# Nanobody variants against a GIY-YIG domain-containing protein

The target is a GIY-YIG domain-containing protein from Bacteroidota: MAIVYILYSDNLDRYYIGSCLDLEQRIQQHILNNKGFTARAQDWKIFFKIINLEYQQAQRIEKHIKNMKSKTYLVNLKKYDEITQELIQKYK

The starting nanobody, numbered sequentially along its chain: EVQLVESGGGLVQPGGSLRLSCAASGFTLGDLDVIGWVRRAPGKGEELVAYVSPFLDTTWYADSVKGRFTISADISKNTAYLQMNSLRVEDTAVYYCARVIIFGPGDPYKNYWGQGTLVTVSS

The predicted pose of the binder on its target:
Amino acid sequence: MAIVYILYSDNLDRYYIGSCLDLEQRIQQHILNNKGFTARAQDWKIFFKIINLEYQQAQRIEKHIKNMKSKTYLVNLKKYDEITQELIQKYK
Amino acid sequence: EVQLVESGGGLVQPGGSLRLSCAASGFTLGDLDVIGWVRRAPGKGEELVAYVSPFLDTTWYADSVKGRFTISADISKNTAYLQMNSLRVEDTAVYYCARVIIFGPGDPYKNYWGQGTLVTVSS
């Protein structure tokens, strides 16, 4: 199962767009093996998410959203479900 | 300082039940947290037993424990739980609670593990 997510930081007034392409594998890897260095004091919070995506579908949707480079688009994405349904269908 | 403290381990007969607790301090369980239970049996490596993600409203269980174990979280007590039913000798292990964050820019993930609580399943 793959997801696309959007986080927002009040402190930075910035959005972060990301994806998780294999959620179970990523969680398992980070719990068991990842000893990565923490370098943030971030107030990131969830702004929006799209779940139950296929692997390539999530990559394409993430890339599309990043390429829009528009706060207005992100706000509309959250506000109007139709935009999400169009993306899901387009990158099916 | 972020700390996880496990409790609830002990000696139990096969078929019995135990409830493990993982009390968090230094942070509040929130949207981006994934809380998991990892166990290490004698002479074996680490096995991820279960996790819960409040953000995704999702739980996951290893095949070896499905139907017998239930993970949950109580936000008001800042605590996660692992209810273990129908225990088997093979469930004997030290159980560790782990907290990770897997979402966000870069790879700023830090695993926090507790000190572990011993579960022994024996006649």
């Amino acid at each position: 199962m793959a997801i696309v997510y959007i986080l927002y930081s009040d402190n930075l007034d910035r959005y972060y767009i990301g994806s998780c392409l294999d959620l179970e594998q990523r969680i398992q890897q980070h719990i068991l093996n990842n000893k990565g260095f923490t370098a943030r004091a971030q107030d990131w919070k969830i702004f929006f998410k799209i779940i139950n995506l296929e692997y390539q579908q999530a990559q394409r949707i993430e890339k599309h959203i990043k390429n829009m480079k528009s706060k207005t688009y992100l706000v509309n994405l959250k506000k109007y479900d139709e935009i999400t349904q169009e993306l899901i269908q387009k990158y099916k | 300082e972020v700390q996880l403290v496990e409790s609830g381990g002990g000696l139990v007969q096969p078929g019995g039940s135990l409830r493990l607790s993982c009390a968090a301090s230094g942070f509040t369980l929130g949207d981006l947290d994934v809380i998991g239970w990892v166990r290490r049996a004698p002479g074996k490596g680490e096995e991820l037993v279960a996790y819960v993600s409040p953000f995704l409203d999702t739980t996951w269980y290893a095949d070896s424990v499905k139907g017998r174990f239930t993970i949950s979280a109580d936000i008001s007590k800042n605590t996660a739980y692992l209810q273990m039913n129908s225990l088997r000798v093979e469930d004997t292990a030290v159980y560790y609670c782990a907290r990770v964050i897997i979402f966000g820019p870069g790879d700023p993930y830090k695993n926090y593990w507790g000190q572990g609580t011993l579960v022994t399943v024996s006649s």

All structures and binding outcomes here are computed predictions, and none comes from an assay.

## The binder's CDR2 and CDR3 loops and their surroundings

True or false: P108A with K110I strengthens predicted binding. False; it gets weaker than in the starting design, which remains the incumbent. The binder's Pro108 rests against target Arg40, while its Lys110 only grazes target Gly36 and Thr38. Losing proline may loosen CDR3, but the mutant cannot be placed reliably, and either replacement could be responsible.

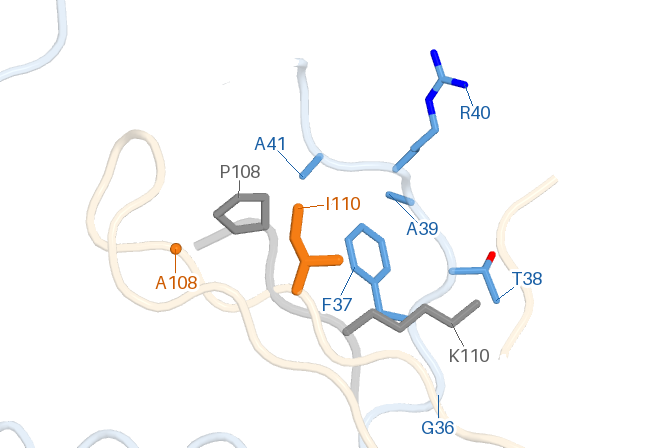
P108A and K110I, with old side chains in gray, new ones in orange, and target residues including Gly36, Thr38 and Arg40 in blue. Throughout, dashed lines are the polar contacts of just the one model drawn; a bond that most other predictions lack is treated as absent in the text.

Is Y51L with P105E a gain, a loss or neutral for modelled binding? A loss. The binder's Tyr51 lies against target Ile27, and its Pro105 against target Tyr16 and Trp44. The new contacts are uncertain, though a charged glutamate seems a poor partner for those aromatic rings.

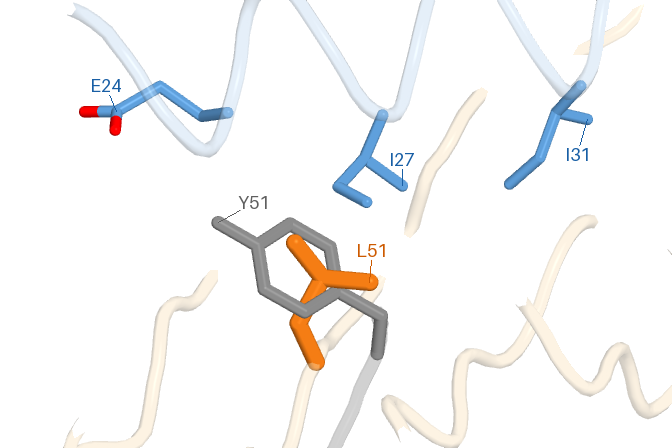
Y51L with target Glu24, Ile27 and Ile31.

What is the predicted verdict on Y51R? Detrimental. The binder's ring on target Ile27 gives way to a flexible, charged chain. No dependable pose emerges, but arginine plausibly covers this nonpolar spot on the helix less well.

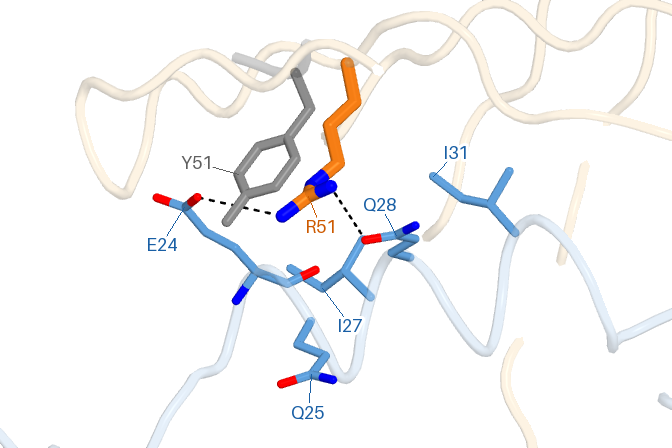
Y51R with target Glu24, Ile27, Gln28 and Ile31.

Does F103Y with P105F push expected affinity up or down? Down. The binder's Phe103 sits among target Ile3, Tyr5 and Leu23, where an added hydroxyl may be costly to bury. Phenylalanine at binder position 105 could also crowd target Tyr16 and Trp44. With the mutant's placement unresolved, both ideas remain inferences.

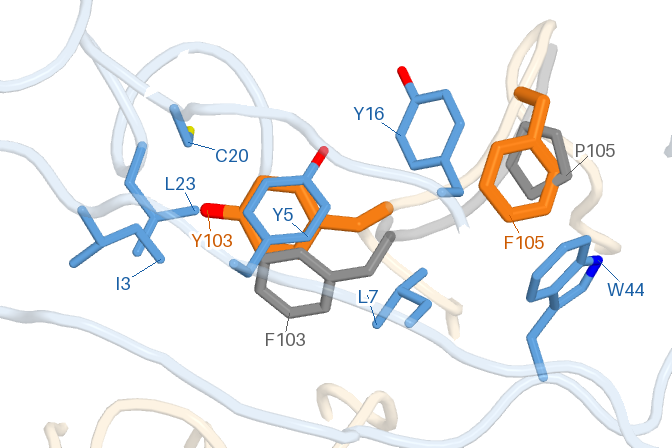
F103Y and P105F with target Ile3, Tyr5, Tyr16, Leu23 and Trp44.

Is the mutant carrying F55M and K110V predicted to be the better binder? No, it is predicted worse. The binder's Phe55 contacts target Ile3, Ile46 and Lys49, with a backbone hydrogen bond to that lysine. Methionine may fill this site less snugly than a ring, although there is no trustworthy pose and K110V may contribute.

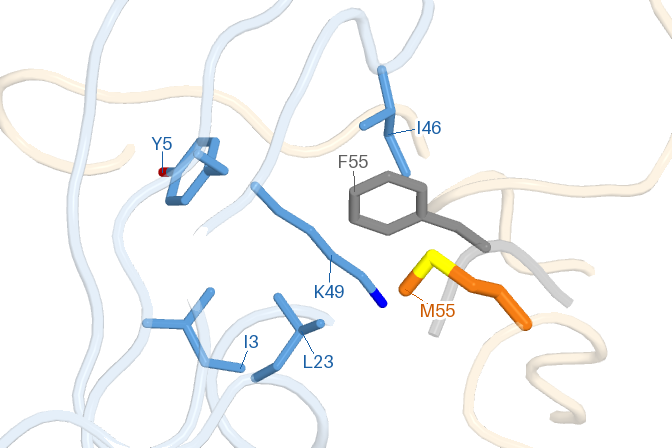
F55M with target Ile3, Ile46 and Lys49.

True or false: Y51N with V100I improves computed binding. False; it weakens. The binder's Tyr51 and Val100 meet Ile27 and Ile31, respectively, on the target helix. Asparagine offers less nonpolar surface and isoleucine needs more room, so either might spoil the fit; where they settle is unclear.

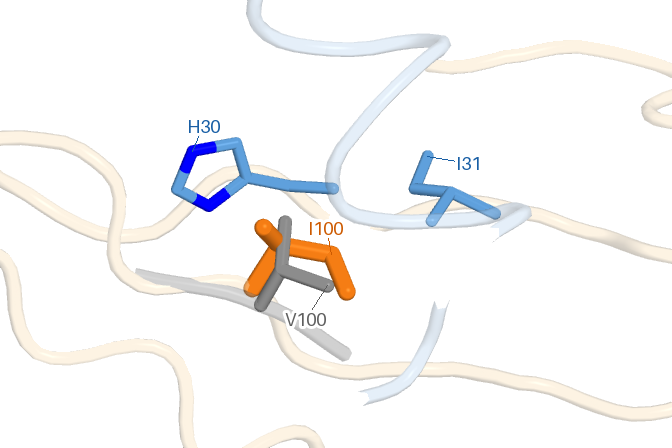
V100I with target His30 and Ile31.

Does I102G with F103I count as a predicted gain, a loss or neutral? A loss. The binder's Ile102 lies across target Arg26, Ile27 and His30, and glycine removes that side chain entirely. F103I also takes away the ring facing target Tyr5 and Leu23. Lost packing is a likely cause, though the mutant has no reliable pose.

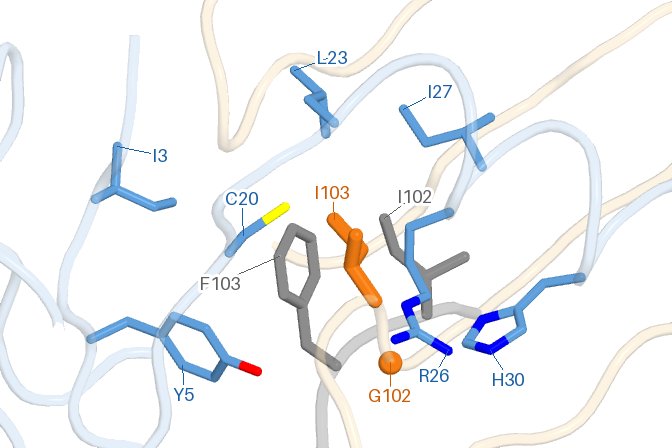
I102G and F103I with target Tyr5, Leu23, Arg26, Ile27 and His30.

What is the computed verdict on V34L with P108W? Detrimental. The binder's Val34, in CDR1, touches target Ile27, and its Pro108 touches target Arg40. Both replacements add bulk, so crowding is possible, but the new contacts cannot be established.

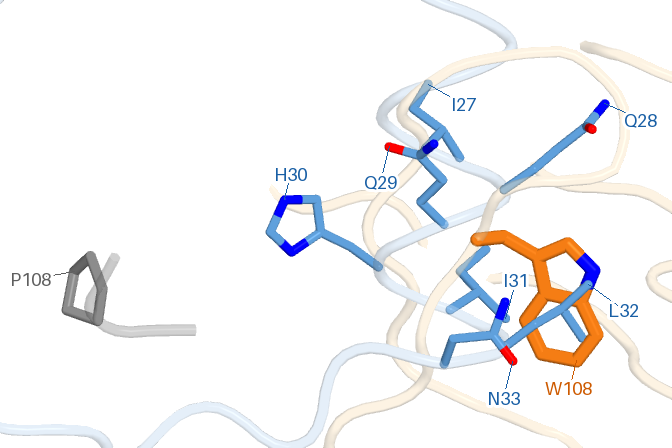
P108W laid onto the incumbent's pose, with the target stretch from Ile27 to Asn33.

Would you expect P108Y alone to move affinity up or down? Down, by prediction. This isolates the binder proline beside target Arg40. The mutant's position is uncertain, but alanine and tryptophan here also accompany losses, suggesting that proline's restraint on the backbone matters more than size.

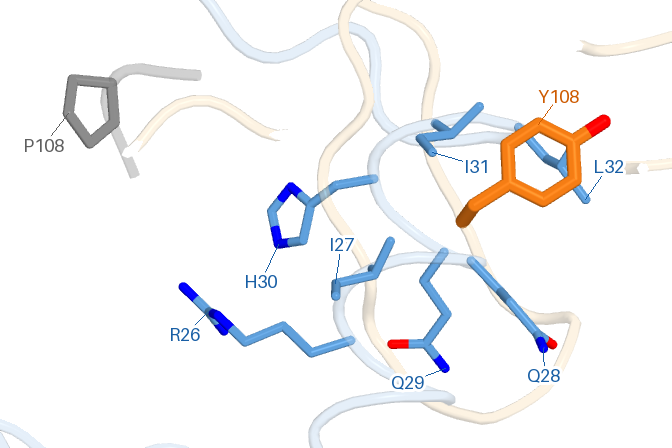
P108Y laid onto the incumbent's pose, with the target stretch from Arg26 to Leu32.

Is Y51L on its own predicted to bind better? No, worse, and it yields no dependable pose. Since leucine is hydrophobic, that property alone seems insufficient against target Ile27. The flat shape of the binder's tyrosine may be what counts.

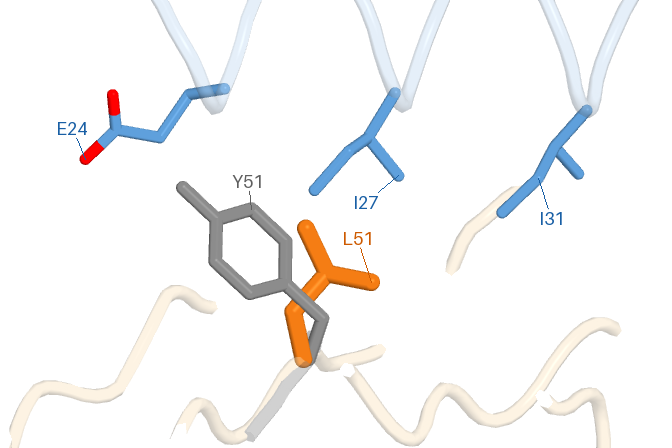
Y51L beside target Glu24, Ile27 and Ile31.

## The target loop from Asn33 to Arg40 and its neighbors

True or false: Y109G with K110S strengthens modelled binding. True, it improves, and this mutant becomes the incumbent. The binder gives up Tyr109's contact with target His30, and its Gly109 merely brushes target Asn34. Its Ser110, however, nestles against target Thr38 and hydrogen-bonds to it, where lysine made only glancing contact. Elsewhere, binder Phe103 leaves target Ile3. Smaller residues may let CDR3 approach the target loop, but neither replacement is tested alone.

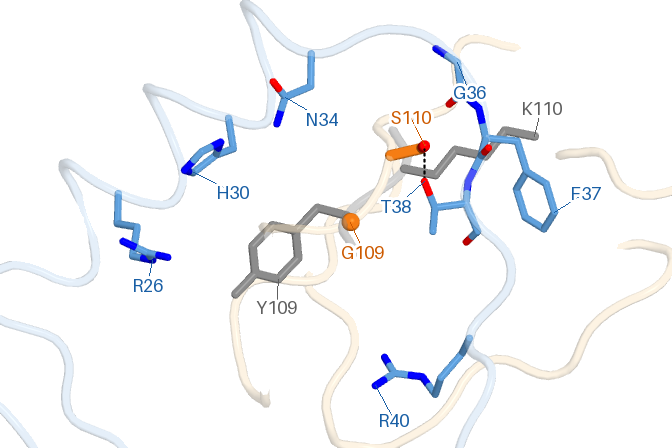
Y109G and K110S with target His30, Asn34, Gly36 and Thr38.

How would you label G30N for predicted binding: gain, loss or neutral? A gain, and it is carried forward. The binder's Gly30 has no lasting contact, whereas its Asn30 reaches target Arg40. Binder Leu32 also trades target Ile46 for Arg40, and binder Pro108 picks up target Arg26. The benefit may come from CDR1 settling around Arg40.

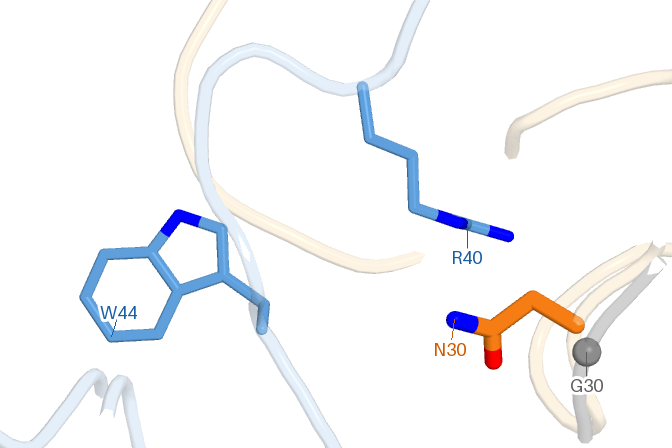
G30N with target Arg40 and Trp44.

What verdict do the predictions give on L32F? Strongly detrimental. The binder's Leu32 fits among target Leu7, Arg40 and Trp44, with a backbone hydrogen bond to Arg40. A rigid ring may be too large for this niche, though the mutant cannot be positioned with confidence.

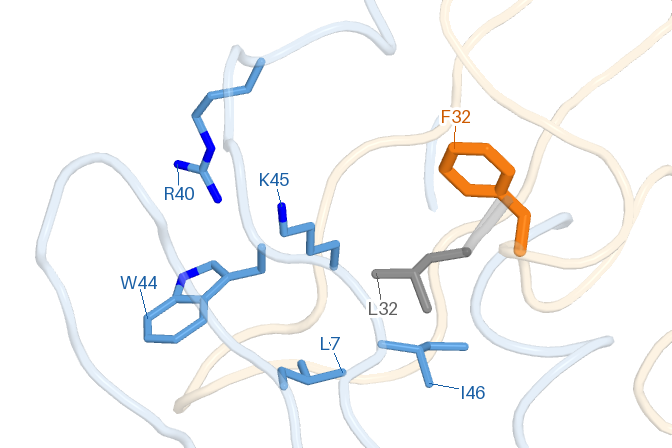
L32F with target Leu7, Arg40 and Trp44.

Does L32F together with S110T send computed affinity up or down? Far down. Threonine keeps the hydroxyl of binder Ser110, which lies against target Thr38, and adds a methyl group. The new contacts are unresolved, and because L32F alone causes a large loss, little can be concluded about threonine.

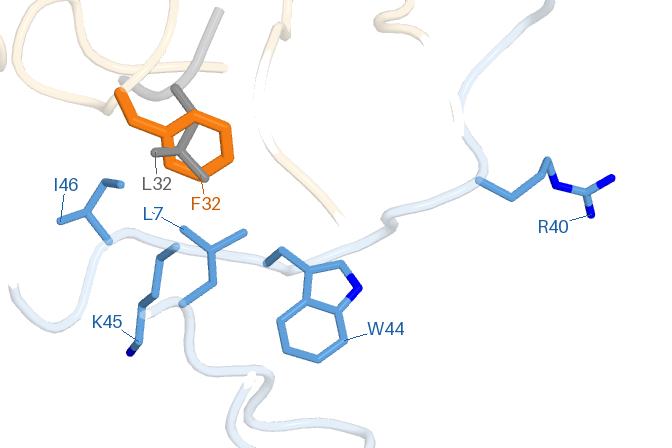
L32F beside target Leu7, Arg40, Trp44, Lys45 and Ile46.

Is the mutant with Y51H and N111S predicted to be the better binder? Yes, and it becomes the incumbent. The binder's His51 keeps the contact with target Ile27, consistent with a preference for a flat ring, which leucine, arginine and asparagine lack. Binder Ser111 retains asparagine's hydrogen bonds to the target backbone at Ile31, Asn33, Lys35 and Gly36, and adds His30. It no longer packs against target Asn33 and Asn34, while binder Pro108 and Ser110 lose their packing against target Arg26 and Thr38, respectively. The shorter serine may suit the end of the helix, but the credit belongs to the pair.

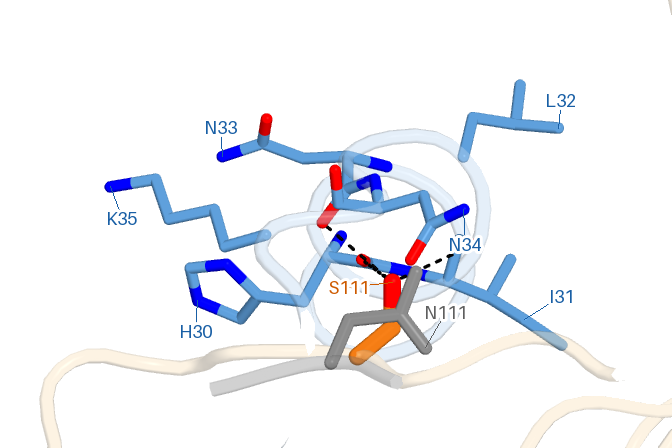
N111S with target His30, Ile31, Asn33 and Lys35.

True or false: S111Y with Y112V tightens predicted binding. False; it gets much weaker. The binder's Tyr111 contacts target Asn33, Asn34 and Lys35 but forfeits serine's hydrogen bonds to the helix at His30 and Ile31. Binder Val112 keeps target Phe37 and loses Gly36. Backbone hydrogen bonds from binder Leu32 to target Arg40 and from binder Trp113 to target Asn34 also disappear, suggesting a wider disturbance.

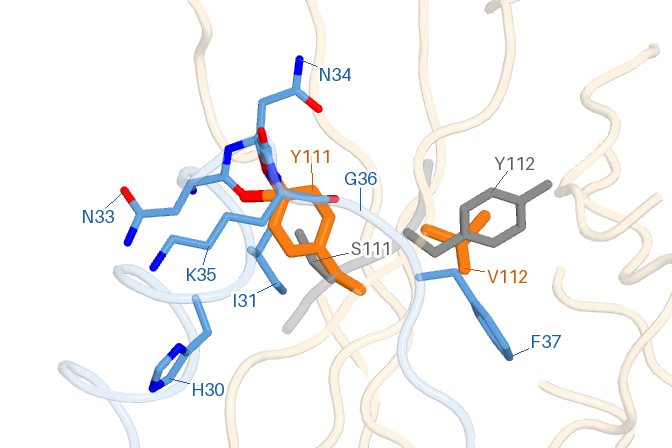
S111Y and Y112V with target His30, Ile31, Asn34, Gly36 and Phe37.

## The target's strands

What is the modelled verdict on F55N? Severely detrimental. In the incumbent, binder Phe55 spans target Tyr5, Ile46 and Lys49. The small, polar asparagine keeps only Ile46 and loses the backbone hydrogen bond to Lys49. Contacts with target Phe37, Thr38 and Arg40 are lost elsewhere. New ones, from binder Leu32 to target Ile46 and binder His51 to target Glu24, apparently cannot compensate.

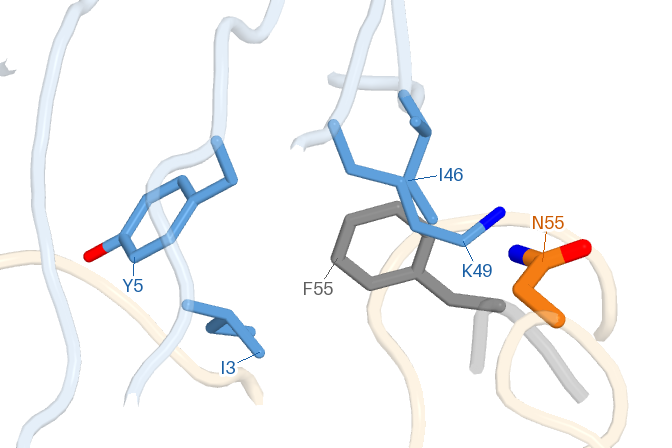
F55N with target Tyr5, Ile46 and Lys49.

## The target's aromatic side chains and their surroundings

Which way does P105Y move expected affinity? Sharply down. The binder's compact Pro105 lies against the rings of target Tyr16 and Trp44. Tyrosine's placement is uncertain, but glutamate and phenylalanine here also accompany losses, so proline probably provides both a close fit and a useful bend in CDR3.

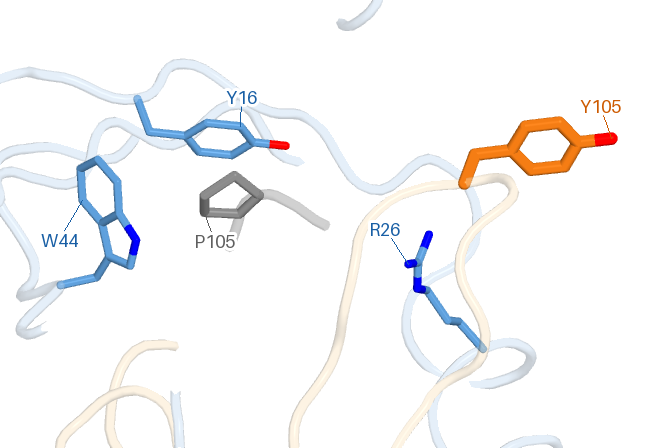
P105Y laid onto the incumbent's pose, with target Tyr16, Arg26 and Trp44.

Is the mutant with L32W and L56I predicted to bind better? No, far worse. The binder's Trp32 abandons leucine's niche at target Leu7, Arg40, Trp44 and Lys45 for Ile3, Tyr5, Ile46 and Lys49. Binder Ile56 keeps target Leu23 but exchanges Ile3 for Met1 and Ile51. Despite new hydrogen bonds to target Glu24 and Arg26, binder Asp33 loses its salt bridge to target Arg40, and binder Phe27 and Phe55 leave target Phe37 and Tyr5, respectively. As with L32F, excess bulk is a plausible cause, though L56I may contribute.

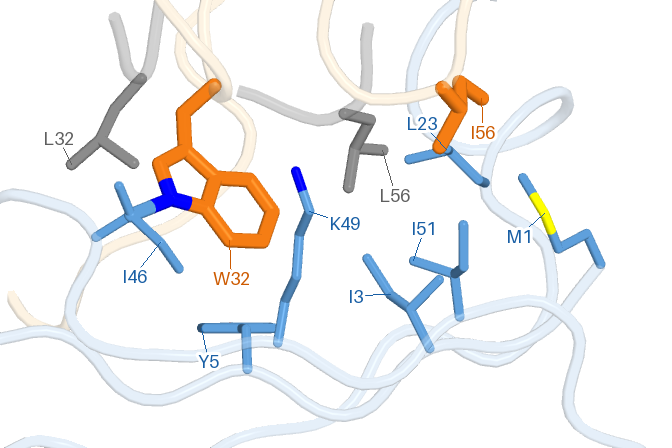
L32W and L56I with target Met1, Ile3, Tyr5, Leu23, Ile46 and Lys49.

## The whole interface

The best design overall carries G30N, Y51H, Y109G, K110S and N111S: EVQLVESGGGLVQPGGSLRLSCAASGFTLNDLDVIGWVRRAPGKGEELVAHVSPFLDTTWYADSVKGRFTISADISKNTAYLQMNSLRVEDTAVYYCARVIIFGPGDPGSSYWGQGTLVTVSS

It is predicted to bind far better than the start, with moderate confidence in its modelled interface.

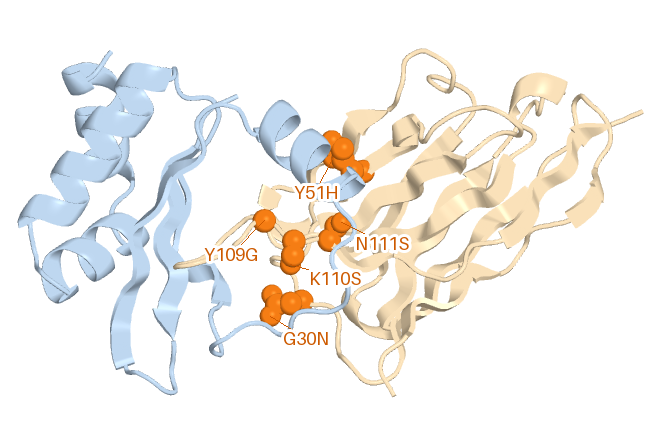
The final complex, with the target in pale blue, the binder in pale orange and side chains that differ from the start as orange spheres.

What does this target want from a binder? Along its strands and nearby Trp44, the predictions favor closely fitted nonpolar side chains: leucine at binder position 32, phenylalanine at 55 and proline at 105. Against its helix, they favor a flat ring at binder position 51. The binder's Val100, Ile102 and Phe103 add hydrophobic packing, though they are only ever replaced in paired mutants.

Around the helix end and the following loop, the predictions favor small or polar binder residues: Gly109 with Ser110, Ser111 (tested with His51) bonding to the target backbone, and Asn30, although its contact with target Arg40 does not persist in the final model. Binder Asp33 supplies the opposite charge to that arginine.

The predictions argue against aromatic bulk at binder position 32, giving up the rings at 51 and 55, replacing the prolines at 105 and 108, and combining tyrosine at 111 with valine at 112.